Scientist: The target is a bacterial mobilisation domain-containing protein from Campylobacterota.

Target sequence: MSDYQTKYKKEYNEKNKIVTIPLKNIYYEELKRRSLYYDLSVNTYAKNVITNFLNEDTTSLISPAKKEFISKYIQISRGIANNINQIAHKSNMDENIDINILIKSLQHYETEFKNFISKM

Starting minibinder sequence: MKKKFRKFKKQFEELYKRGIKALEKAVEKRGSPSNKKALGILKRLAARDRKISDEFFAPKEKAEQ

Structure prediction before any mutation:
Amino acid sequence: MSDYQTKYKKEYNEKNKIVTIPLKNIYYEELKRRSLYYDLSVNTYAKNVITNFLNEDTTSLISPAKKEFISKYIQISRGIANNINQIAHKSNMDENIDINILIKSLQHYETEFKNFISKM
Amino acid sequence: MKKKFRKFKKQFEELYKRGIKALEKAVEKRGSPSNKKALGILKRLAARDRKISDEFFAPKEKAEQ
């Protein structure tokens, strides 16, 4: 075994510890049910629960429906950002800009955003 | 994932502020109906964005809510 492989394995073990915890079946089944809701393994879900409790950060778990909403929200927001950046840039440069084109684009994204939210 | 989304939201709030400030300057300088309309739309988008953050990421309910 190379010195690099031995050092890497030692550093991993020094940074991570495995805990074996016996649980009554009723608690294991609840962990399994919740982990499936989040598309996580039971171990990964339990790890997130424990680390969130210890860090007092309970928002690292996000439901599949909420993940889809966030993804669509970011997509629409990037389109709006492009229009805002053009306005900020051209207004600072005192350029002649057809603001009507930007208005139509902002109205389009406003409508798209409204339709996305209403379909949830 | 929450930390990345909070960073994105913060950056986007600053972007709205810059765009609103730029349009407010343009309205003051030229006063065109189109600039006033664009400002109104951008302010509505900023308010809606803020409301979405409140709806989806409220950390906990207060006792009276």

Colleague: All structures and changes in binding discussed here come from prediction, not measurement.

Scientist: The first mutant combines F8Y and I52R. The binder's Phe8 rests against the target's Ile74 and Ser77, and its Ile52 against the target's Tyr73, Phe113 and Ile117. What happens?

Colleague: The pair is predicted to impair binding, so the starting design remains the running best. The mutant cannot be placed reliably on the target. Putting a charged arginine among hydrophobic side chains is a plausible cause, but the two substitutions are not separated.

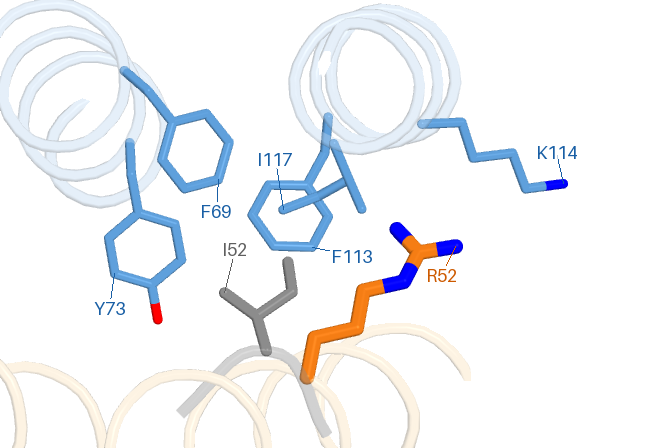
I52R near target Tyr73, Phe113 and Ile117, with the old side chain gray, the new one orange and target residues blue. Only one of the repeated predictions is pictured each time, with dashes for its possible hydrogen bonds; the text counts only contacts that most of the models share.

Scientist: What about F8W alone, enlarging the ring that meets target Ile74 and Ser77?

Colleague: It is predicted to be neutral and is not kept. Tryptophan still touches target Ile74 and exchanges Ser77 for Arg78, which suggests there is room for a bigger ring but little reward.

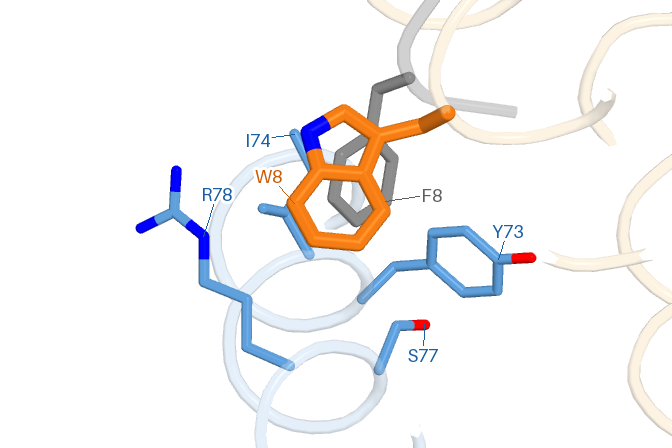
F8W with target Tyr73, Ile74, Ser77 and Arg78.

Scientist: And F8L, replacing that same ring with an aliphatic side chain?

Colleague: Predicted affinity hardly moves, and Phe8 stays. Leucine touches only target Ile74, while the binder's Phe12 trades target Ile80 for Tyr73. An aromatic ring seems unnecessary at position 8.

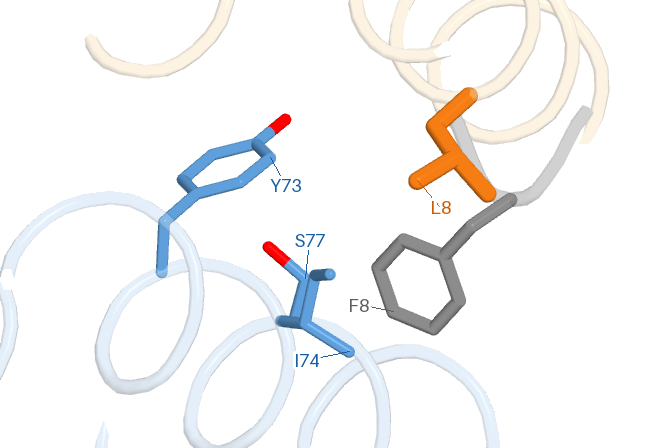
F8L with target Tyr73, Ile74 and Ser77.

Scientist: On the binder's second helix, Ala38 meets target Ile103, and Ile41 meets target Leu106 and Gln107. How do A38V and I41V fare together?

Colleague: They come out behind in the prediction and are dropped. No dependable binding arrangement emerges. Valine might crowd position 38 or reach too little at 41, and it favors helices less than alanine does, but either substitution could be responsible.

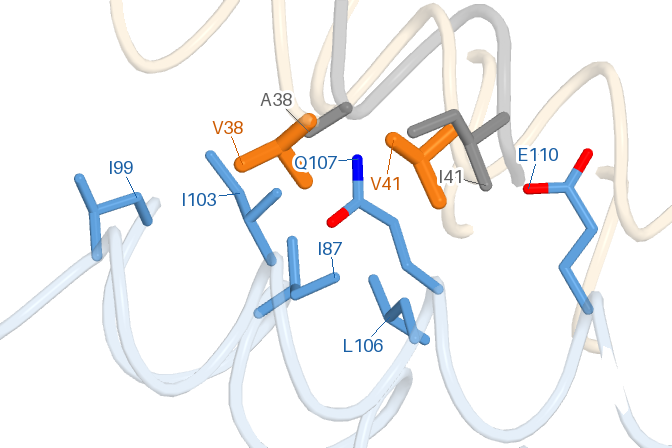
A38V and I41V with target Ile99, Ile103, Leu106 and Gln107.

Scientist: Next is R18N with A38F. Arg18, on the binder's first helix, has no consistent target partner, while Ala38 lies against target Ile103.

Colleague: Predicted affinity decreases, so neither is kept. The binder's placement is again uncertain. Both mutants that enlarge Ala38 lose ground, hinting at limited space there, although each carries a second substitution.

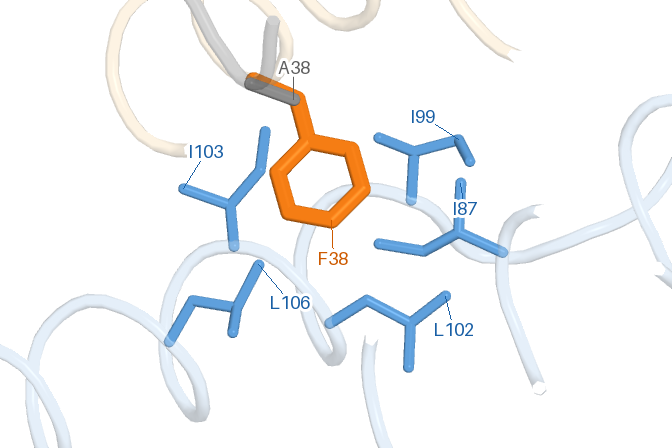
A38F with target Ile87, Ile99, Ile103 and Leu106.

Scientist: Back at the binder's Phe8, over target Ile74 and Ser77, what does F8V do?

Colleague: It comes out level in the prediction, leaving the running best unchanged. Valine only grazes target Tyr73 and Ile74, and binder Phe12 again exchanges target Ile80 for Tyr73. Close packing at position 8 apparently contributes little.

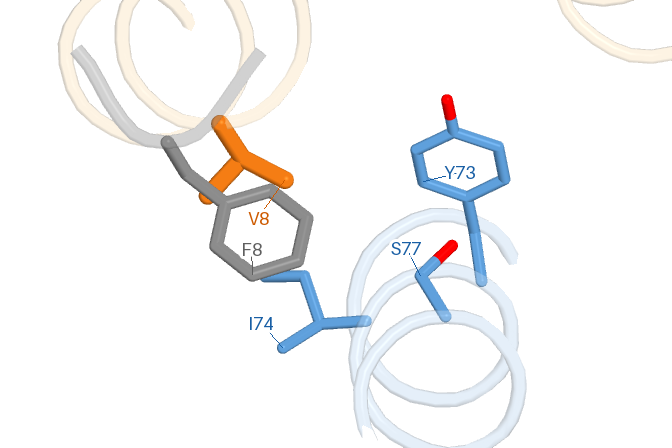
F8V with target Tyr73, Ile74 and Ser77.

Scientist: K37E reverses a charge on the second helix, where binder Lys37 leans on target Ile103. Does that matter?

Colleague: The reversal is predicted to be neutral, so lysine stays. Glutamate keeps the contact and hydrogen-bonds to target Gln107, while binder Asp49 settles against target Tyr73. The new bond may do little more than replace bonds to water.

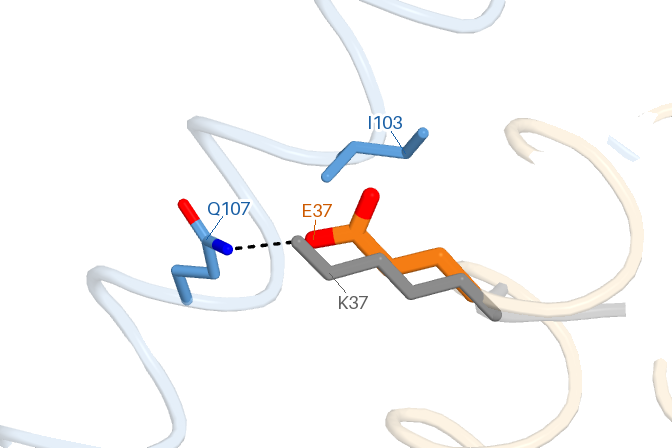
K37E with target Ile103 and Gln107.

Scientist: In the first helix, binder Phe12 sits against target Ser77, Ile80 and Ala81. What comes of F12M?

Colleague: Predicted affinity increases greatly, and this mutant becomes the running best. Methionine touches target Ser77 and Ala81 but not Ile80. Binder Phe8 now reaches target Arg78, and binder Asp49 rests against target Tyr73. A slim, flexible side chain may fit over the small serine and alanine more comfortably than a rigid ring, though the contacts alone do not explain so large a gain.

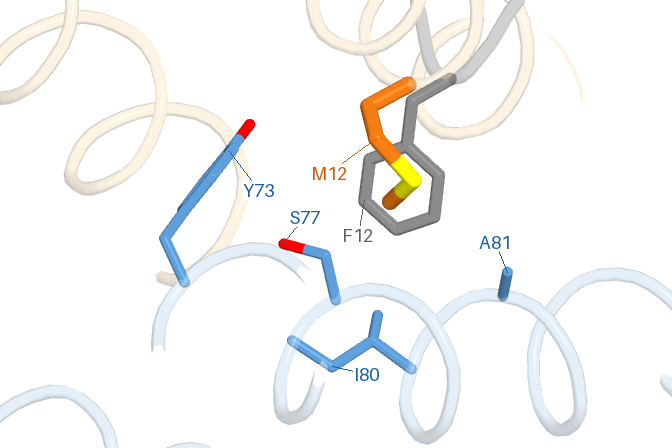
F12M with target Tyr73, Ser77, Ile80 and Ala81.

Scientist: With Met12 in place, binder Phe8 touches target Tyr73, Ile74, Ser77 and Arg78. What about F8T?

Colleague: Predicted binding is about the same, and it is not adopted. Threonine retains target Tyr73 and Ile74, and binder Met12 reaches target Ile80. Binder Lys4 meets target Ile74 but also approaches the similarly charged Arg78. Neighbors may be making up for the missing ring.

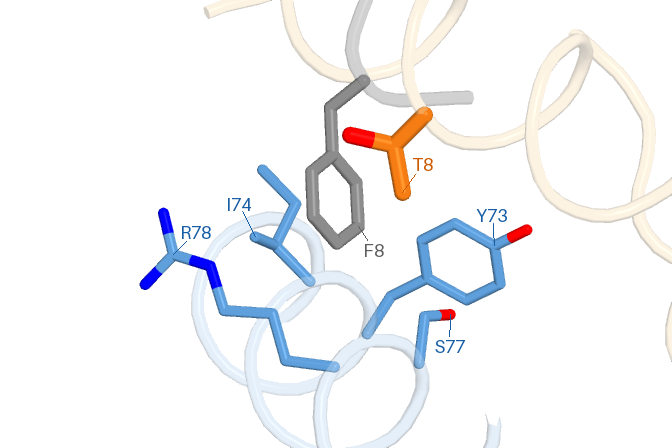
F8T with target Tyr73, Ile74, Ser77 and Arg78.

Scientist: K37R keeps the positive charge where binder Lys37 meets target Ile103. How does it compare?

Colleague: The two tie in the prediction, so Lys37 remains. Arginine makes the same contact, and binder Lys2 loses touch with target Thr59. Lysine, glutamate and arginine all have a hydrocarbon stem, which is probably what that isoleucine needs.

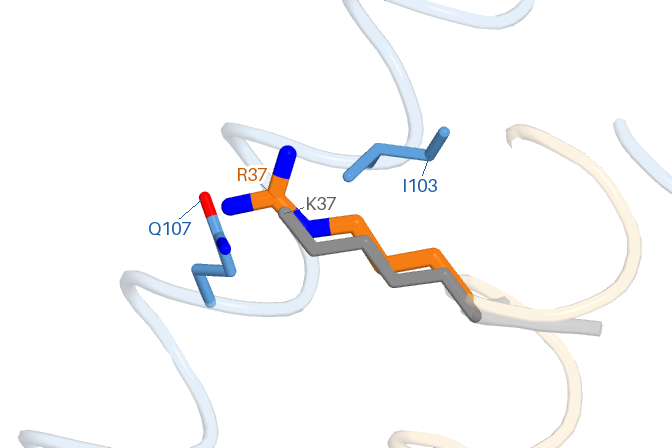
K37R with target Ile103 and Gln107.

Scientist: Further along the second helix, binder Arg48 lies against target Phe113 and Lys114. What does R48L do?

Colleague: It is predicted to improve binding and joins F12M in the running best. Leucine keeps both partners. Binder Leu45 gains target Leu106 and Tyr109, and binder Phe5 gains target Ile74, while some contacts elsewhere lapse, including binder Phe56 with target Lys66. Leucine likely suits the aromatic surface better, and it removes a positive charge beside the target's Lys114.

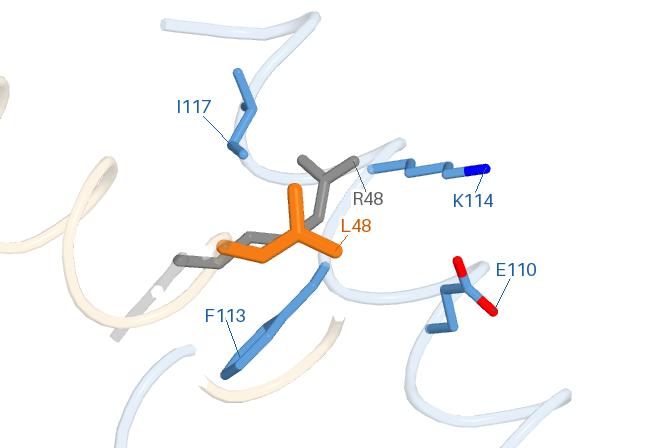
R48L with target Glu110, Phe113, Lys114 and Ile117.

Scientist: Now take M12R with D49L. Binder Met12 covers target Ser77 and Ala81, and binder Asp49 touches and hydrogen-bonds to target Tyr73.

Colleague: This mutant is predicted to be strongly deleterious and is discarded. The binder shifts on the target. Its Arg12 keeps methionine's partners but sits near the positive target Arg78, while its Leu49 touches target Tyr73 and Phe113 without the hydrogen bond. Repulsion, the lost bond or both could be responsible, and a new salt bridge from binder Lys29 to target Asp94 evidently does not compensate.

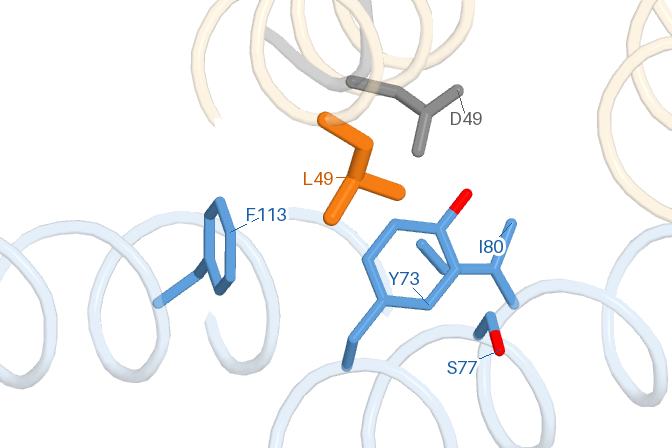
D49L with target Tyr73, Ser77, Ile80 and Phe113.

Scientist: Early in the second helix, binder Ser34 touches target Ile99. What happens with S34E?

Colleague: Predicted affinity holds steady, and serine stays. Glutamate meets the same isoleucine and finds no charged partner, so its extra length seems to offer nothing useful.

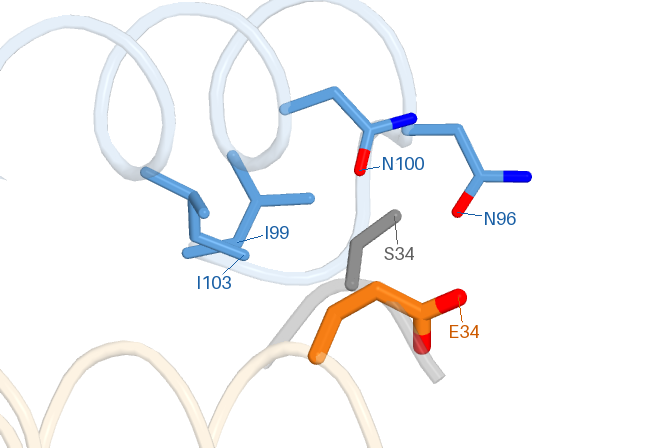
S34E with target Asn96, Ile99, Asn100 and Ile103.

Scientist: How about F5L with A38S? Binder Phe5, in the first helix, spans target Ile70, Tyr73 and Ile74, while binder Ala38 now just brushes target Ile99, Ile103 and Leu106.

Colleague: Together they are predicted to impair binding and are left out. Leucine retains only target Ile70, serine lightly touches target Ile103 and Leu106, and binder Leu45 loses target Tyr109. The cost could come from reduced hydrophobic coverage at position 5, a hydroxyl in nonpolar surroundings at 38, or both.

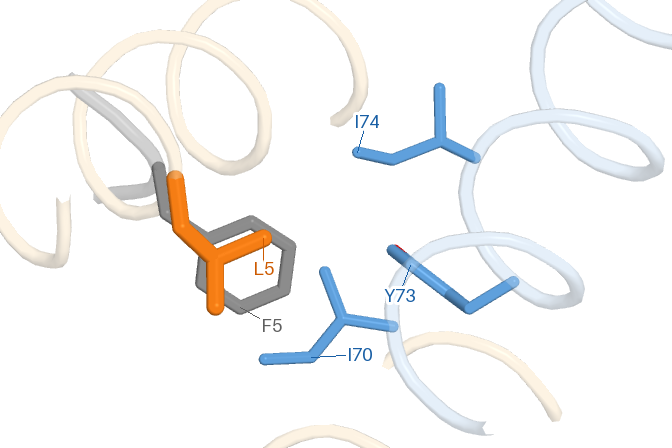
F5L with target Ile70, Tyr73 and Ile74.

Scientist: F56L and F57I change the end of the second helix. Binder Phe56 contacts target Phe69 and Met120, and binder Phe57 contacts target Ile70 and Tyr73. What is the result?

Colleague: The pair comes out ahead in the prediction, and both enter the running best. Binder Leu56 nestles among target Phe69, Ile70, Tyr73, Phe116 and Met120, with a backbone hydrogen bond to target Lys66. Binder Ile57 has no lasting partner. The binder's Ile52 and Glu55 also reach target Met120, and its Ser53 meets target Tyr73, although its Phe5 and Leu48 lose some contact. Less bulk may let this end of the helix settle more closely.

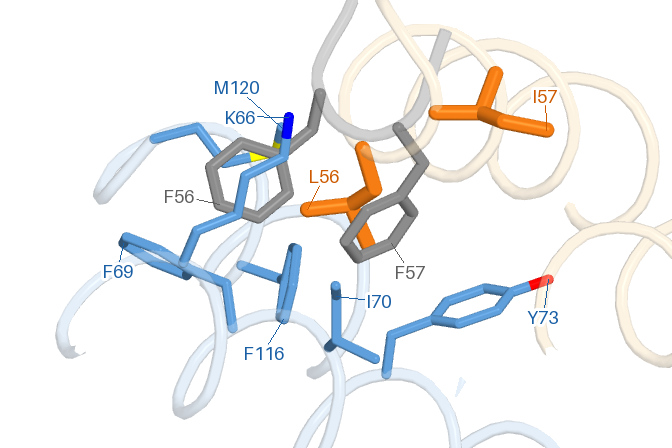
F56L and F57I with target Lys66, Phe69, Ile70, Tyr73, Phe116 and Met120, the old binder overlaid on the new pose.

Scientist: In this new background, binder Ser34 still touches target Ile99. How does S34E fare here?

Colleague: It is again predicted to be neutral and is not kept. Glutamate now reaches target Ile103 as well as Ile99, but extra contact at this spot appears to be worth little.

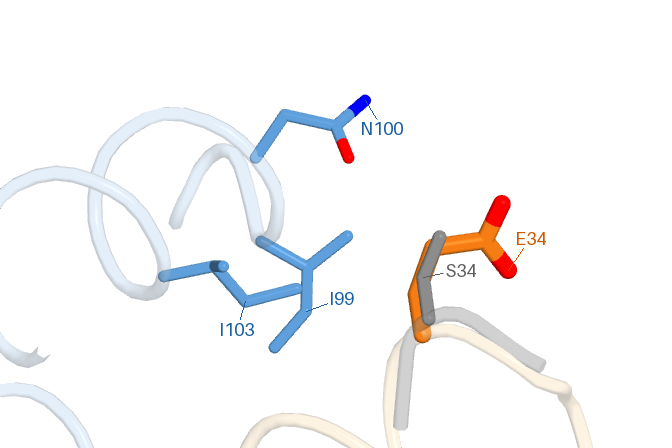
S34E with target Ile99, Asn100 and Ile103.

Scientist: I57F puts phenylalanine back where binder Ile57 has no regular contact with the target. What follows?

Colleague: Predicted affinity is essentially unchanged, so Ile57 stays. The ring regains target Ile70 and Tyr73, but binder Phe5 and Ser53 lose that tyrosine, and binder Leu56 loses target Met120, so the effects may cancel. Since either residue serves at 57, F56L probably accounts for the pair's earlier gain.

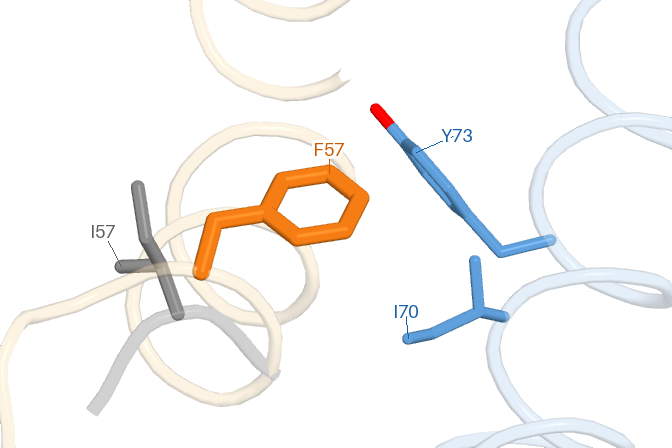
I57F with target Ile70 and Tyr73.

Scientist: What about K29P? Binder Lys29 lies late in the first helix, without a stable target partner.

Colleague: It comes out even in the prediction and is not carried forward. Proline has no stable partner either, though the distant binder Lys60 gains a hydrogen bond to target Tyr37. Proline usually disrupts helices, so being near the end of one may make it tolerable.

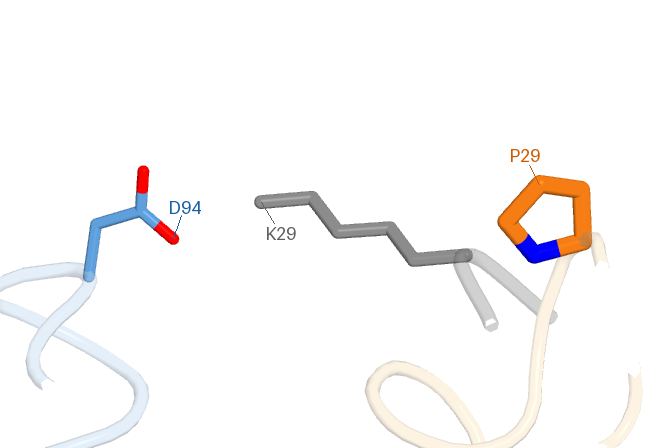
K29P with target Asp94.

Scientist: And S34K, placing a positive charge where binder Ser34 meets target Ile99?

Colleague: The substitution is predicted to be neutral, and serine remains. Lysine touches target Ile99, Asn100 and Ile103 and hydrogen-bonds to the asparagine. Since serine, glutamate and lysine fare alike, this position is probably open enough to water to accept varied polar side chains.

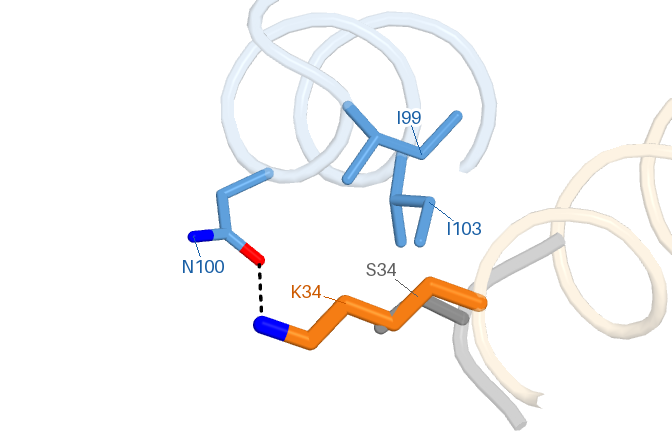
S34K with target Ile99, Asn100 and Ile103.

Scientist: Which design is best overall?

Colleague: The one carrying F12M, R48L, F56L and F57I. It comes out far ahead of the start in the prediction, and its interface is modelled with confidence.

Its sequence: MKKKFRKFKKQMEELYKRGIKALEKAVEKRGSPSNKKALGILKRLAALDRKISDELIAPKEKAEQ

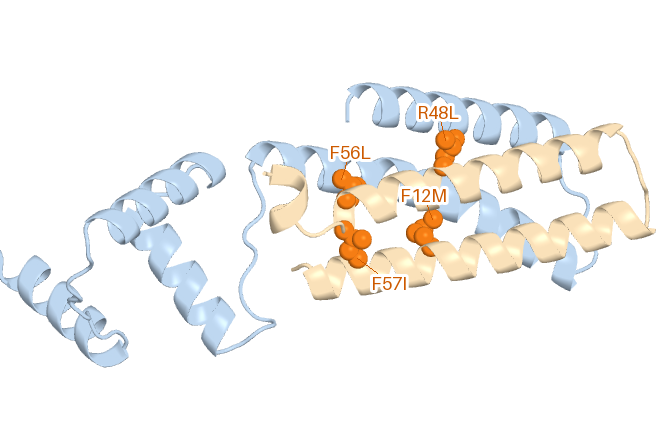
The whole final complex, with the target pale blue, the binder pale orange and side chains that differ from the start as orange spheres.

Scientist: So what does this target want from a binder?

Colleague: The predictions favor two helices presenting a mostly hydrophobic face, with side chains sized to fit. On the first, binder Phe5 covers target Ile70 and Tyr73, while binder Leu15, Tyr16 and Leu23 follow the target's Ile80, Ile84 and Ile87. The largest predicted gain comes from flexible methionine in place of phenylalanine at position 12, over target Ser77 and Ala81.

On the second helix, binder Ile41, Leu45 and Ile52 follow the target's Leu106, Phe113 and Ile117. Leucine is favored over arginine at 48, beside target Phe113 and Lys114, and apparently over phenylalanine at 56, among target Phe69, Phe116 and Met120. Binder Arg44 adds a salt bridge to target Glu110, and binder Asp49 a hydrogen bond to target Tyr73, though neither is varied alone. Positions 8, 29, 34, 37 and 57 accept the single substitutions tried with no predicted benefit, even when contacts are added.

What to avoid is less certain, because every predicted loss involves paired substitutions. The predictions caution against arginine at 12 or 52, removing the hydrogen bond at 49, trimming the hydrophobic side chains at 5 or 41, and replacing the small alanine at 38 with a bulkier or polar residue.